# Minibinder variants against a DUF2059 domain-containing protein

The target is a DUF2059 domain-containing protein from *Cupriavidus plantarum*.

Target sequence: MKILALGLTLASVCIGSAYAQPAPEAVERAALRVATVVADTELIPAARGTVRNPPPGAPVELSACLSSLPSKEVVAKIAYPIADDFTADELVALARFIDTPEGQRIAQARASRLAAGQIVFALPEQDAIAVRKALPEALARKWSSGAVTQPHVVRAMRTVLEERHAYCRNTVGKVGP

Starting binder: MSKAQKALRKALKAIAEDDEEGVDKAVDEFIKYAKIPNKEPSKEEFKEEIKEFFKTLYFALFH

Here is the predicted structure of the unmutated complex.
Amino acid sequence: MKILALGLTLASVCIGSAYAQPAPEAVERAALRVATVVADTELIPAARGTVRNPPPGAPVELSACLSSLPSKEVVAKIAYPIADDFTADELVALARFIDTPEGQRIAQARASRLAAGQIVFALPEQDAIAVRKALPEALARKWSSGAVTQPHVVRAMRTVLEERHAYCRNTVGKVGP
Amino acid sequence: MSKAQKALRKALKAIAEDDEEGVDKAVDEFIKYAKIPNKEPSKEEFKEEIKEFFKTLYFALFH
């Protein structure tokens, strides 16, 4: 009887572990979703907020073009860096959270502050508390700190800027007489 | 204008003047005021990436 009970317990643990792991397709969807929200609520708003007070002498049309980063191109550059910053379980949990009303409110509030030129990536305390209630502690800290805290995300964003600049030089410079 | 944006402006001015010490100091100010976590293992790498991003931004705005 004890041997049978022990064997059943071990089988339950193995089955539970297998079912606890996310499917590869679910992880890929979650990574894409997280990268999209990072692009749209952190990186693109920060770019727009930055050019609200351009340095003296910066051309107005070029500055506006550079700050209008296309979401698809940002996502293409950051998707792998974002997937590397989180475990599979973290990506799935984070994607679920950012699809809730509270997750949306917090992300949109960060986007609004950044777009207004308040270049602060860490969430304010009230929102950080809400994130800690909804997510495991380590994941909550990462999300509350913002994606730009990672060097490879900054490096990806530099590539986005280089490509955008090439586009803007060709587009803005071709405005007719 | 936020303190982080003021630090960014200082960095762009220092880049325009070829003042590497000024760039280094302005980037430290940006990291502080943008409230980017100061975790030692990645701090130097992150700072260097921010410097390179600001140099690229300067080139994009003025060239």

All structures and binding effects here are computed predictions, not measurements.

## Step 1: p.Glu45Val/p.Phe62Ile

The binder's Glu45 rests on target Pro151 and forms a salt bridge with Arg155, while its Phe62 lies against target Gly57 and Ala58. The model says p.Glu45Val/p.Phe62Ile weakens the interface, so the starting binder remains the working design.

Val45 keeps the proline contact but cannot pair with arginine, and Ile62 finds no lasting partner. Either loss could explain the decline.

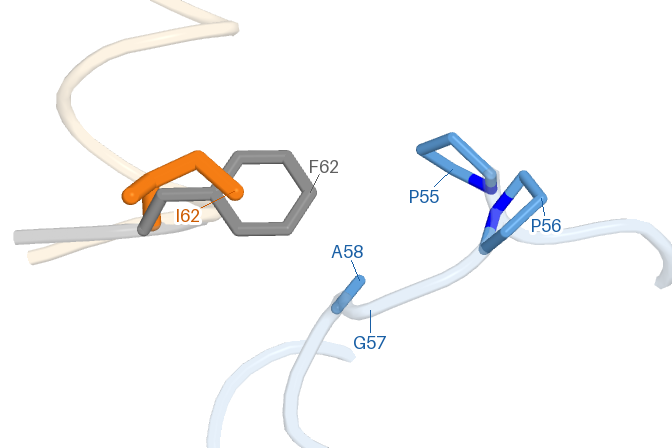
The p.Phe62Ile substitution near target Gly57 and Ala58, with the old side chain gray, the new one orange and target residues blue. The close-ups each come from a single predicted structure, whose polar contacts are dashed; only those that persist from model to model count as bonds in the text.

## Step 2: p.Ala4Trp/p.Pro37Tyr/p.Thr56Arg

Binder Ala4 touches target Ile119, Pro37 meets target Ser145 and Thr149, and Thr56 sits against target Arg158, Leu161 and Glu162. Predicted binding by this variant falls far behind that of the working design.

The model cannot place it reliably, so its contacts are unknown. Every replacement is larger, making crowding plausible, and Arg56 might repel the target's Arg158.

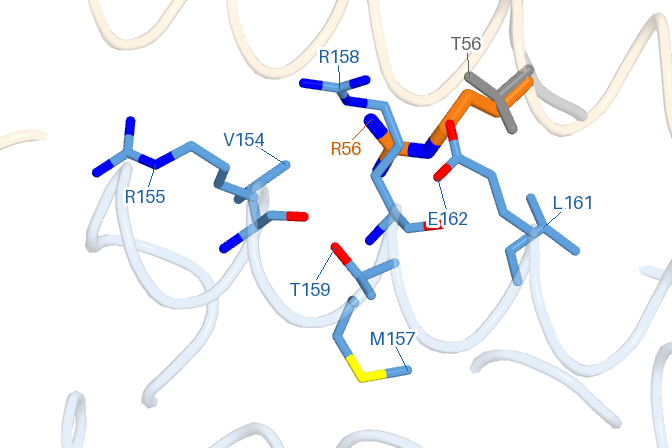
The p.Thr56Arg substitution, overlaid on the earlier pose, beside target Arg158, Leu161 and Glu162.

## Step 3: p.Arg9Phe/p.Ala60Ser

Binder Arg9 hydrogen-bonds to the target backbone at Asn53 and Pro54, and Ala60 nestles against target Leu66 and His165. For binding, p.Arg9Phe/p.Ala60Ser is predicted to be strongly detrimental.

No dependable complex emerges. Phenylalanine cannot supply arginine's hydrogen bonds, and serine would bring a polar hydroxyl close to a leucine, so either may contribute.

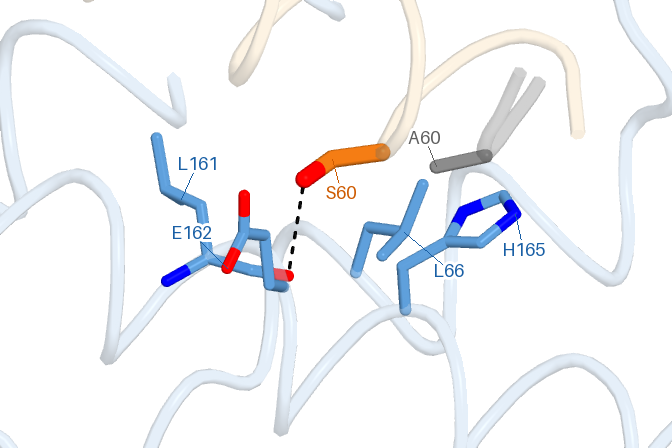
The p.Ala60Ser substitution with target Leu66, Leu161 and His165.

## Step 4: p.Gln5Arg/p.Glu49Arg

Binder Gln5 touches target Ile119 and hydrogen-bonds to the backbone of Gly49. The binder's Glu49 lies on target Pro151 and Val154 and pairs with Arg155. The model says p.Gln5Arg/p.Glu49Arg greatly weakens the interface.

The pose is too uncertain to read. Reversing the charge at binder position 49 could turn attraction into repulsion, though Arg5 may also matter.

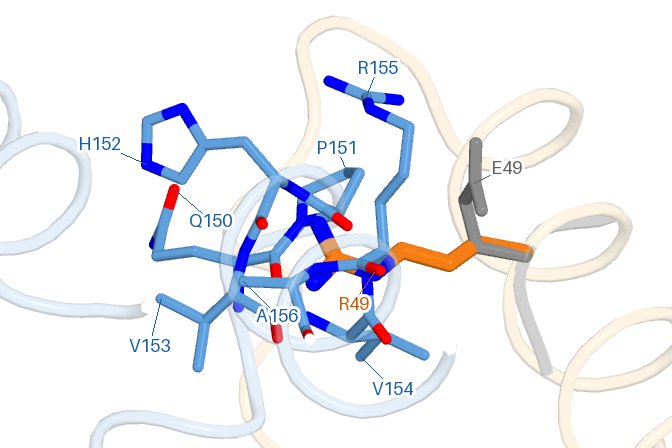
The p.Glu49Arg substitution, overlaid on the earlier pose, near target Pro151, Val154 and Arg155.

## Step 5: p.Gln5Glu/p.Ile36Pro/p.Ala60Ser

Binder Gln5 contacts target Gly49 and Ile119, Ile36 contacts target Phe121 and Thr149, and Ala60 contacts target Leu66 and His165. Modelled binding trails that of the working design by a wide margin.

Again there is no trustworthy placement. Glutamate lacks glutamine's hydrogen-bond donor, proline may distort the binder's loop, and serine may be too polar for its surroundings.

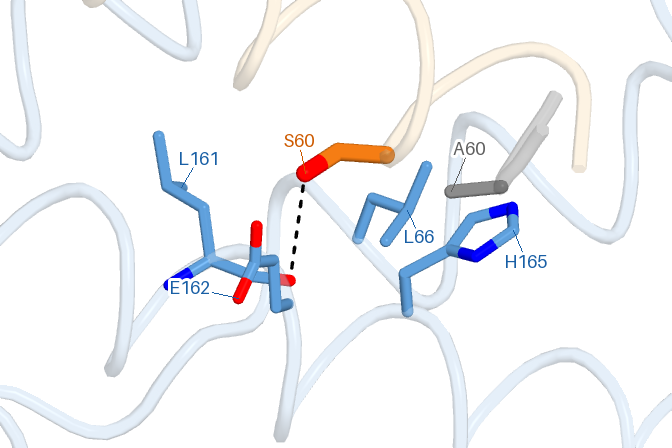
The p.Ala60Ser substitution among target Leu66, Leu161, Glu162 and His165.

## Step 6: p.Pro37Lys/p.Asn38Pro

In the loop before the binder's third helix, Pro37 rests on target Ser145 and Thr149, while Asn38 has no consistent partner. For binding, p.Pro37Lys/p.Asn38Pro is predicted to be beneficial, and the variant becomes the working design.

Both new residues only graze Thr149, which binder Ile36 leaves. Farther away, binder Gln5 settles against target Thr50 and Asn53. Shifting the proline may reshape the loop and reseat the binder, but the local contacts do not explain the gain.

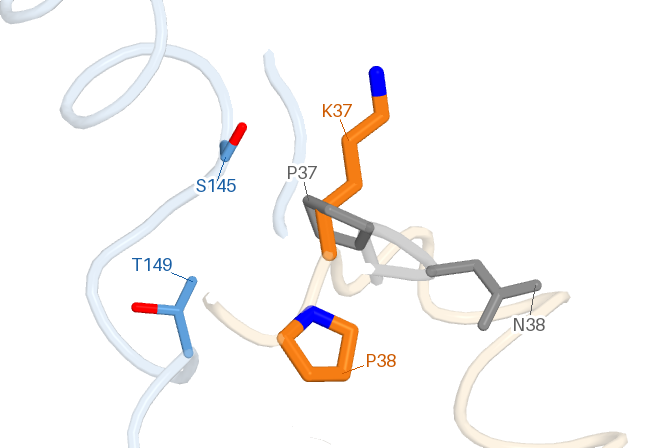
The p.Pro37Lys/p.Asn38Pro substitutions beside target Ser145 and Thr149.

## Step 7: p.Ser42Phe/p.Glu52Lys

On the binder's third helix, Ser42 touches target Pro151 and Glu52 touches target Arg158. The model says p.Ser42Phe/p.Glu52Lys strengthens the interface, and both substitutions carry forward.

Phe42 covers target Gln150 as well as Pro151. Lys52 still lies along Arg158, although both are positive. The ring's added surface may outweigh that repulsion, but neither substitution is tested alone.

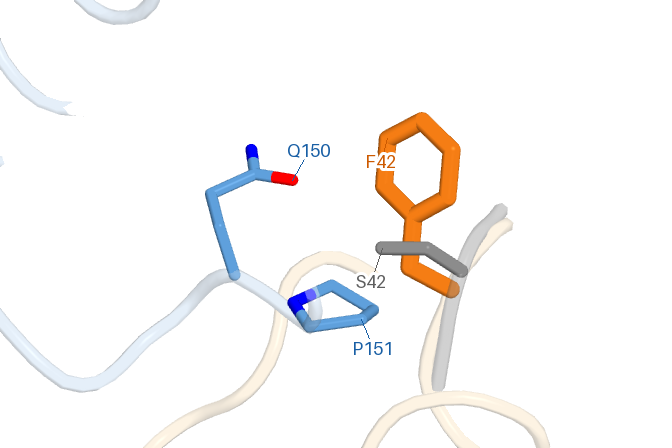
The p.Ser42Phe substitution with target Gln150 and Pro151.

## Step 8: p.Phe42Ser/p.Phe46Leu

Binder Phe42 covers target Gln150 and Pro151. One turn along, Phe46 spans target Val148 through Pro151, plus Val154. Predicted binding by this variant trails that of the working design.

Ser42 retains only Pro151, and Leu46 only Thr149 and Pro151. Binder Lys39 also loses its backbone hydrogen bond to Thr149, and binder Ile50 leaves Val154. In this sequence context, the smaller side chains probably cover the patch less well.

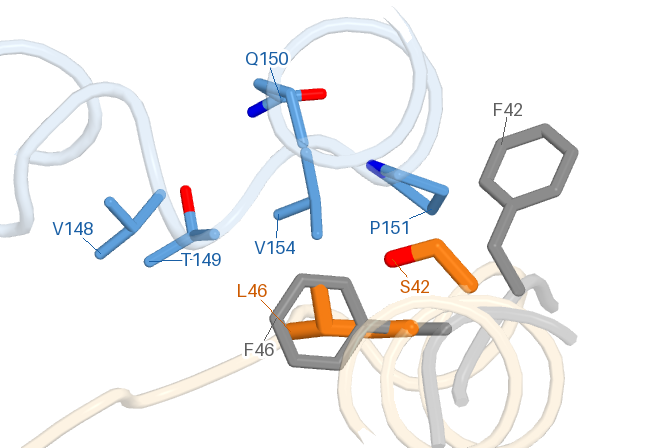
The p.Phe42Ser/p.Phe46Leu substitutions near target Thr149, Gln150, Pro151 and Val154.

## Step 9: p.Gln5Asn/p.Phe30Tyr/p.Pro38Ser

Binder Gln5 now hydrogen-bonds to the target backbone at Thr50 and Asn53, Phe30 leans on target Ile119, and Pro38 skims target Thr149. For binding, this combination is predicted to be roughly neutral, and it is not kept.

The shorter Asn5 bonds to the backbone of target Gly49 instead, while Tyr30 and Ser38 inherit their predecessors' contacts. Similar interactions likely account for the similar result.

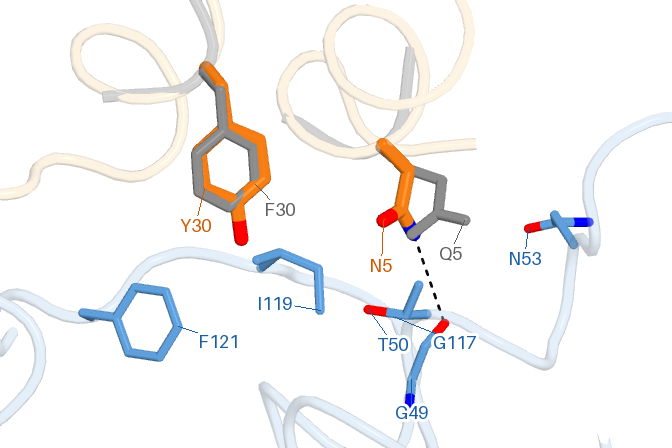
The p.Gln5Asn/p.Phe30Tyr substitutions with target Gly49, Thr50, Asn53 and Ile119.

## Step 10: p.Gln5Phe/p.Glu45Asn

Binder Gln5 bonds to target Thr50 and Asn53, while Glu45 touches target Pro151 and pairs with Arg155. The model says p.Gln5Phe/p.Glu45Asn weakens the interface.

Phe5 still lies against Thr50 and Asn53, and Asn45 against Pro151, but the hydrogen bonds and salt bridge disappear. The salt bridge is a reasonable suspect, since step 1 also removes it.

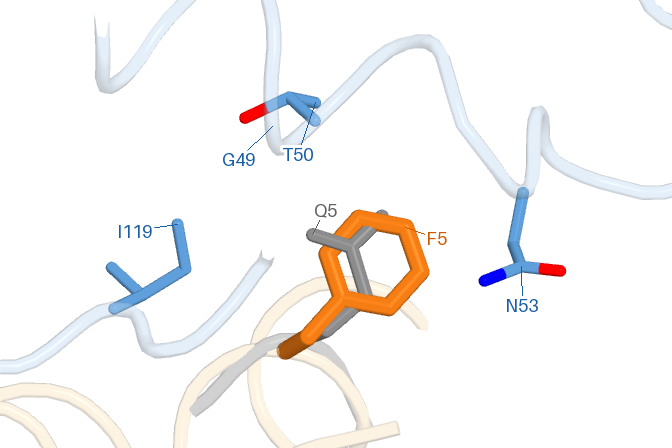
The p.Gln5Phe substitution near target Thr50 and Asn53.

## Step 11: p.Arg9Leu/p.Ile36Met

Binder Arg9 bonds to the backbone of target Asn53 and Pro54, and Ile36 sits against target Phe121 and Val148. Computed binding resembles that of the working design, which stays unchanged.

Met36 keeps the same partners. Leu9 rests on target Pro55, as binder Phe62 now does, so nonpolar contact may offset the missing hydrogen bonds.

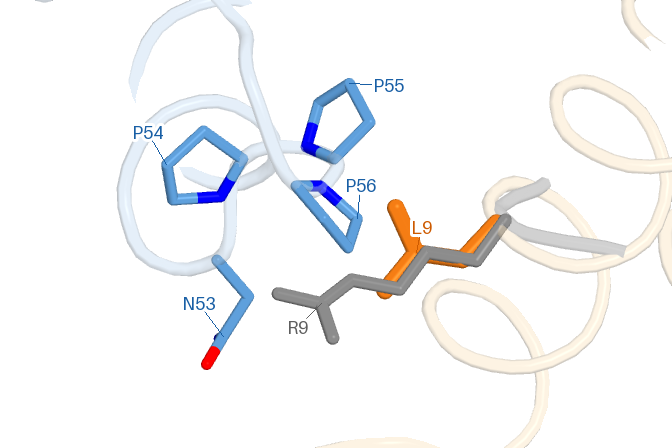
The p.Arg9Leu substitution beside target Asn53, Pro54, Pro55 and Pro56.

## Step 12: p.Glu20Asp/p.Lys39Leu/p.Ala60Val

Binder Glu20 has no regular contact with the target. Lys39, near target Lys142, touches target Gln150 and shares a backbone hydrogen bond with Thr149. Binder Ala60 meets target Leu66 and His165. For binding, the combination is predicted to be strongly detrimental.

Asp20 remains uninvolved, and Leu39 loses the hydrogen bond and only brushes Gln150. Val60 adds target Leu161, but binder Phe59 comes off His165. Branched valine may wedge the helices apart, though the loop change could also be responsible.

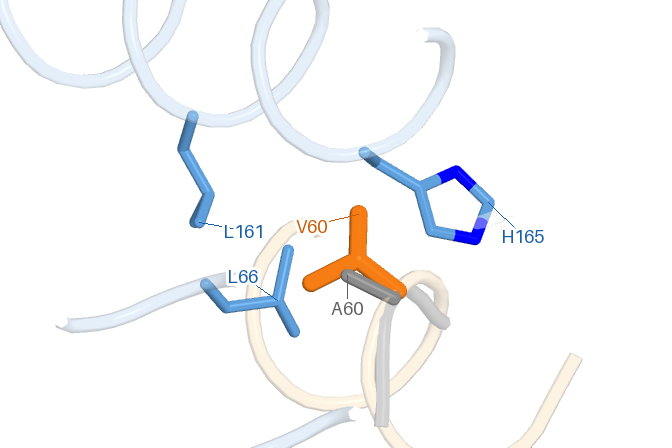
The p.Ala60Val substitution with target Leu66, Leu161 and His165.

## Step 13: p.Pro41Glu/p.Phe42Ser/p.Phe46Leu

Pro41, early in the binder's third helix, has no persistent target partner. Binder Phe42 and Phe46 together cover target Val148 through Pro151, and Val154. The model says this combination strengthens the interface, and it becomes the working design.

The only difference from step 8 is p.Pro41Glu, which therefore accounts for the reversal, even though Glu41 has no steady partner either. Ser42 touches Pro151, and Leu46 now reaches Val154 as well as Thr149 and Pro151. Replacing the rigid proline may let the helix settle more favorably.

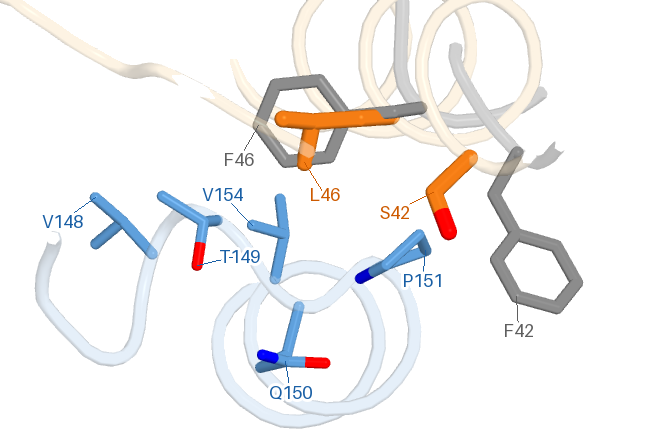
The p.Phe42Ser/p.Phe46Leu substitutions with target Val148 through Pro151, and Val154.

## Step 14: p.Lys37Arg/p.Phe53Ile

Binder Lys37 grazes target Ser145 and Thr149, while Phe53 lies on target Met157, Arg158 and Leu161. Predicted binding is close to that of the working design, and neither substitution is kept.

Arg37 stays peripheral. Ile53 trades Leu161 for target Val154, suggesting that this stretch accepts a hydrophobic side chain with or without a ring.

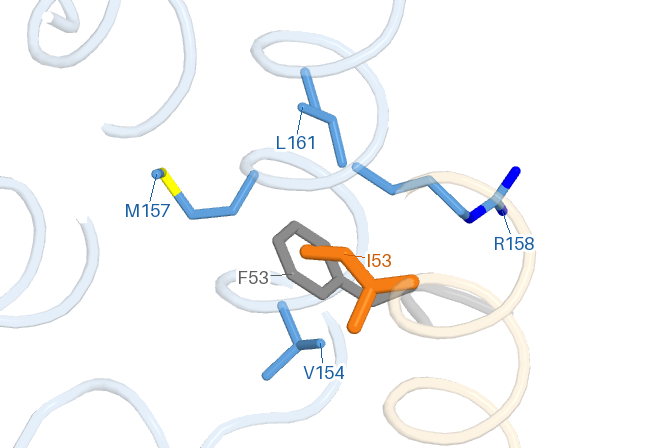
The p.Phe53Ile substitution among target Val154, Met157, Arg158 and Leu161.

## Step 15: p.Gln5Met/p.Glu45Leu

Binder Gln5 still bonds to target Thr50 and Asn53. Glu45 touches target Pro151 but, in this working design, no longer pairs with Arg155. For binding, p.Gln5Met/p.Glu45Leu is predicted to be about neutral and is set aside.

Met5 rests on target Thr50 and Ile119, and Leu45 keeps Pro151. Unlike in steps 1 and 10, position 45 has no salt bridge to lose, which may explain the tolerance.

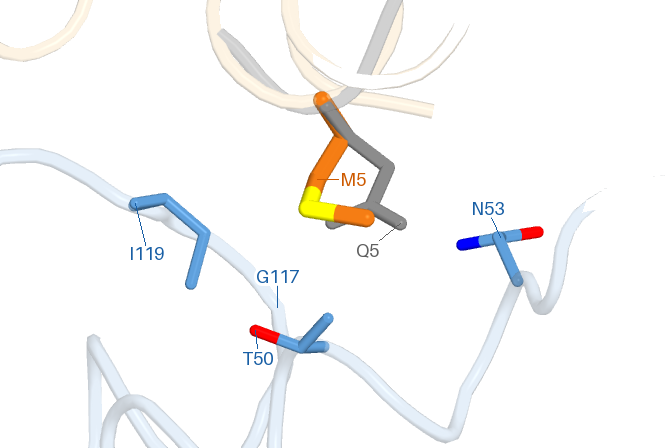
The p.Gln5Met substitution near target Thr50, Asn53 and Ile119.

## Step 16: p.Leu46Thr/p.His63Ile

Binder Leu46 contacts target Thr149, Pro151 and Val154, while the terminal His63 skims target His165 and Arg169. The model says p.Leu46Thr/p.His63Ile leaves the interface about as strong, so the working design stands.

Thr46 retains only Thr149 but hydrogen-bonds to its backbone, and binder Ile50 picks up Val154. These gains may balance the lost surface. Ile63 stays at the fringe.

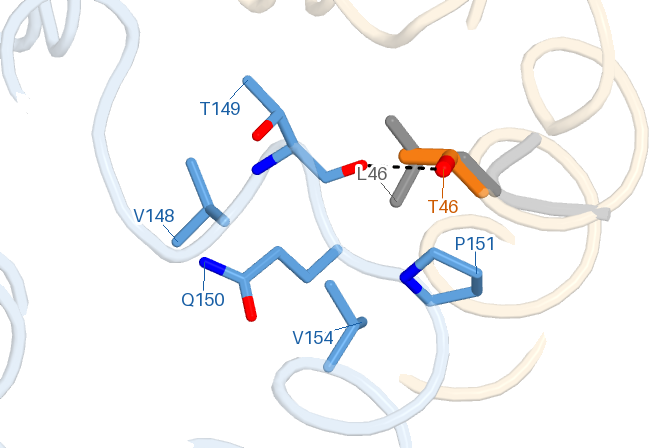
The p.Leu46Thr substitution beside target Thr149, Pro151 and Val154.

## Step 17: p.Lys35Gly/p.Lys52Glu

Binder Lys35 touches target Val120, and Lys52 lies against the target's like-charged Arg158. Expected binding resembles that of the working design, and the variant is not adopted.

Gly35 gives up Val120. Glu52 keeps the Arg158 contact without the repulsion, but binder Glu49 loses the salt bridge it now makes with that arginine. The effects may cancel.

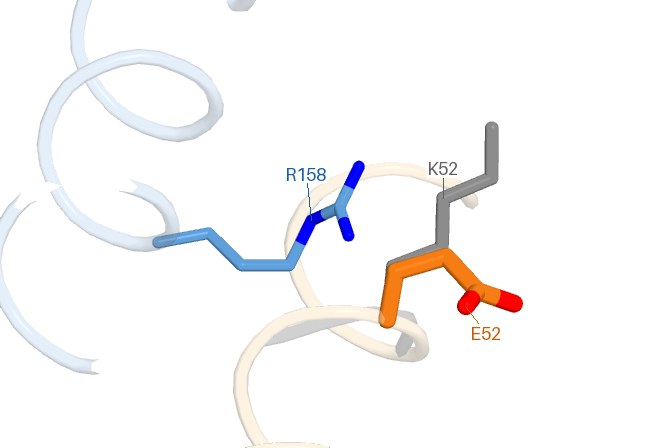
The p.Lys52Glu substitution with target Arg158.

## The final design: p.Pro37Lys/p.Asn38Pro/p.Pro41Glu/p.Phe46Leu/p.Glu52Lys

The step 13 variant ranks best overall, with predicted binding far better than that of the start and a confidently modelled interface.

Final binder: MSKAQKALRKALKAIAEDDEEGVDKAVDEFIKYAKIKPKEESKEELKEEIKKFFKTLYFALFH

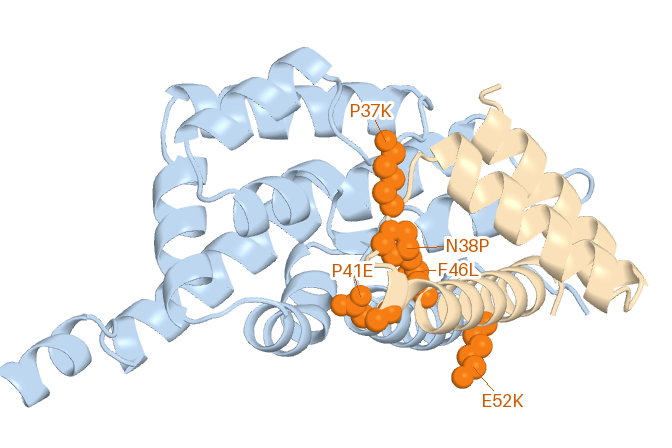
The whole final complex, with the target pale blue, the binder pale orange and side chains that differ from the start as orange spheres.

## What this target wants from a binder

The predictions favor a largely nonpolar third-helix face along target Pro151, Val154, Met157 and Leu161, supplied by binder Leu46, Phe53, Thr56 and Leu57. Position 53 accepts isoleucine, and position 46 accepts a hydrogen-bonding threonine. The preference at 42 and 46 seems to depend on context, since serine and leucine come out ahead only with Glu41.

They also favor keeping binder Glu49 acidic beside target Arg155 and Arg158, and Ala60 small against target Leu66 and His165. Every variant that changes either fares much worse, although each carries other substitutions.

Elsewhere, the modelled binder holds target Ile119 and Phe121 with nonpolar residues at 4, 30, 34 and 36, and does better with Lys37 and Pro38 together in its loop. Binder positions 5 and 9 suit donors of hydrogen bonds to the target backbone, though methionine and leucine, respectively, are tolerated.

The combined substitutions argue, tentatively, against arginine at binder positions 49 and 56, bulk at 4, serine or valine at 60, and removing Glu45 while it holds a salt bridge.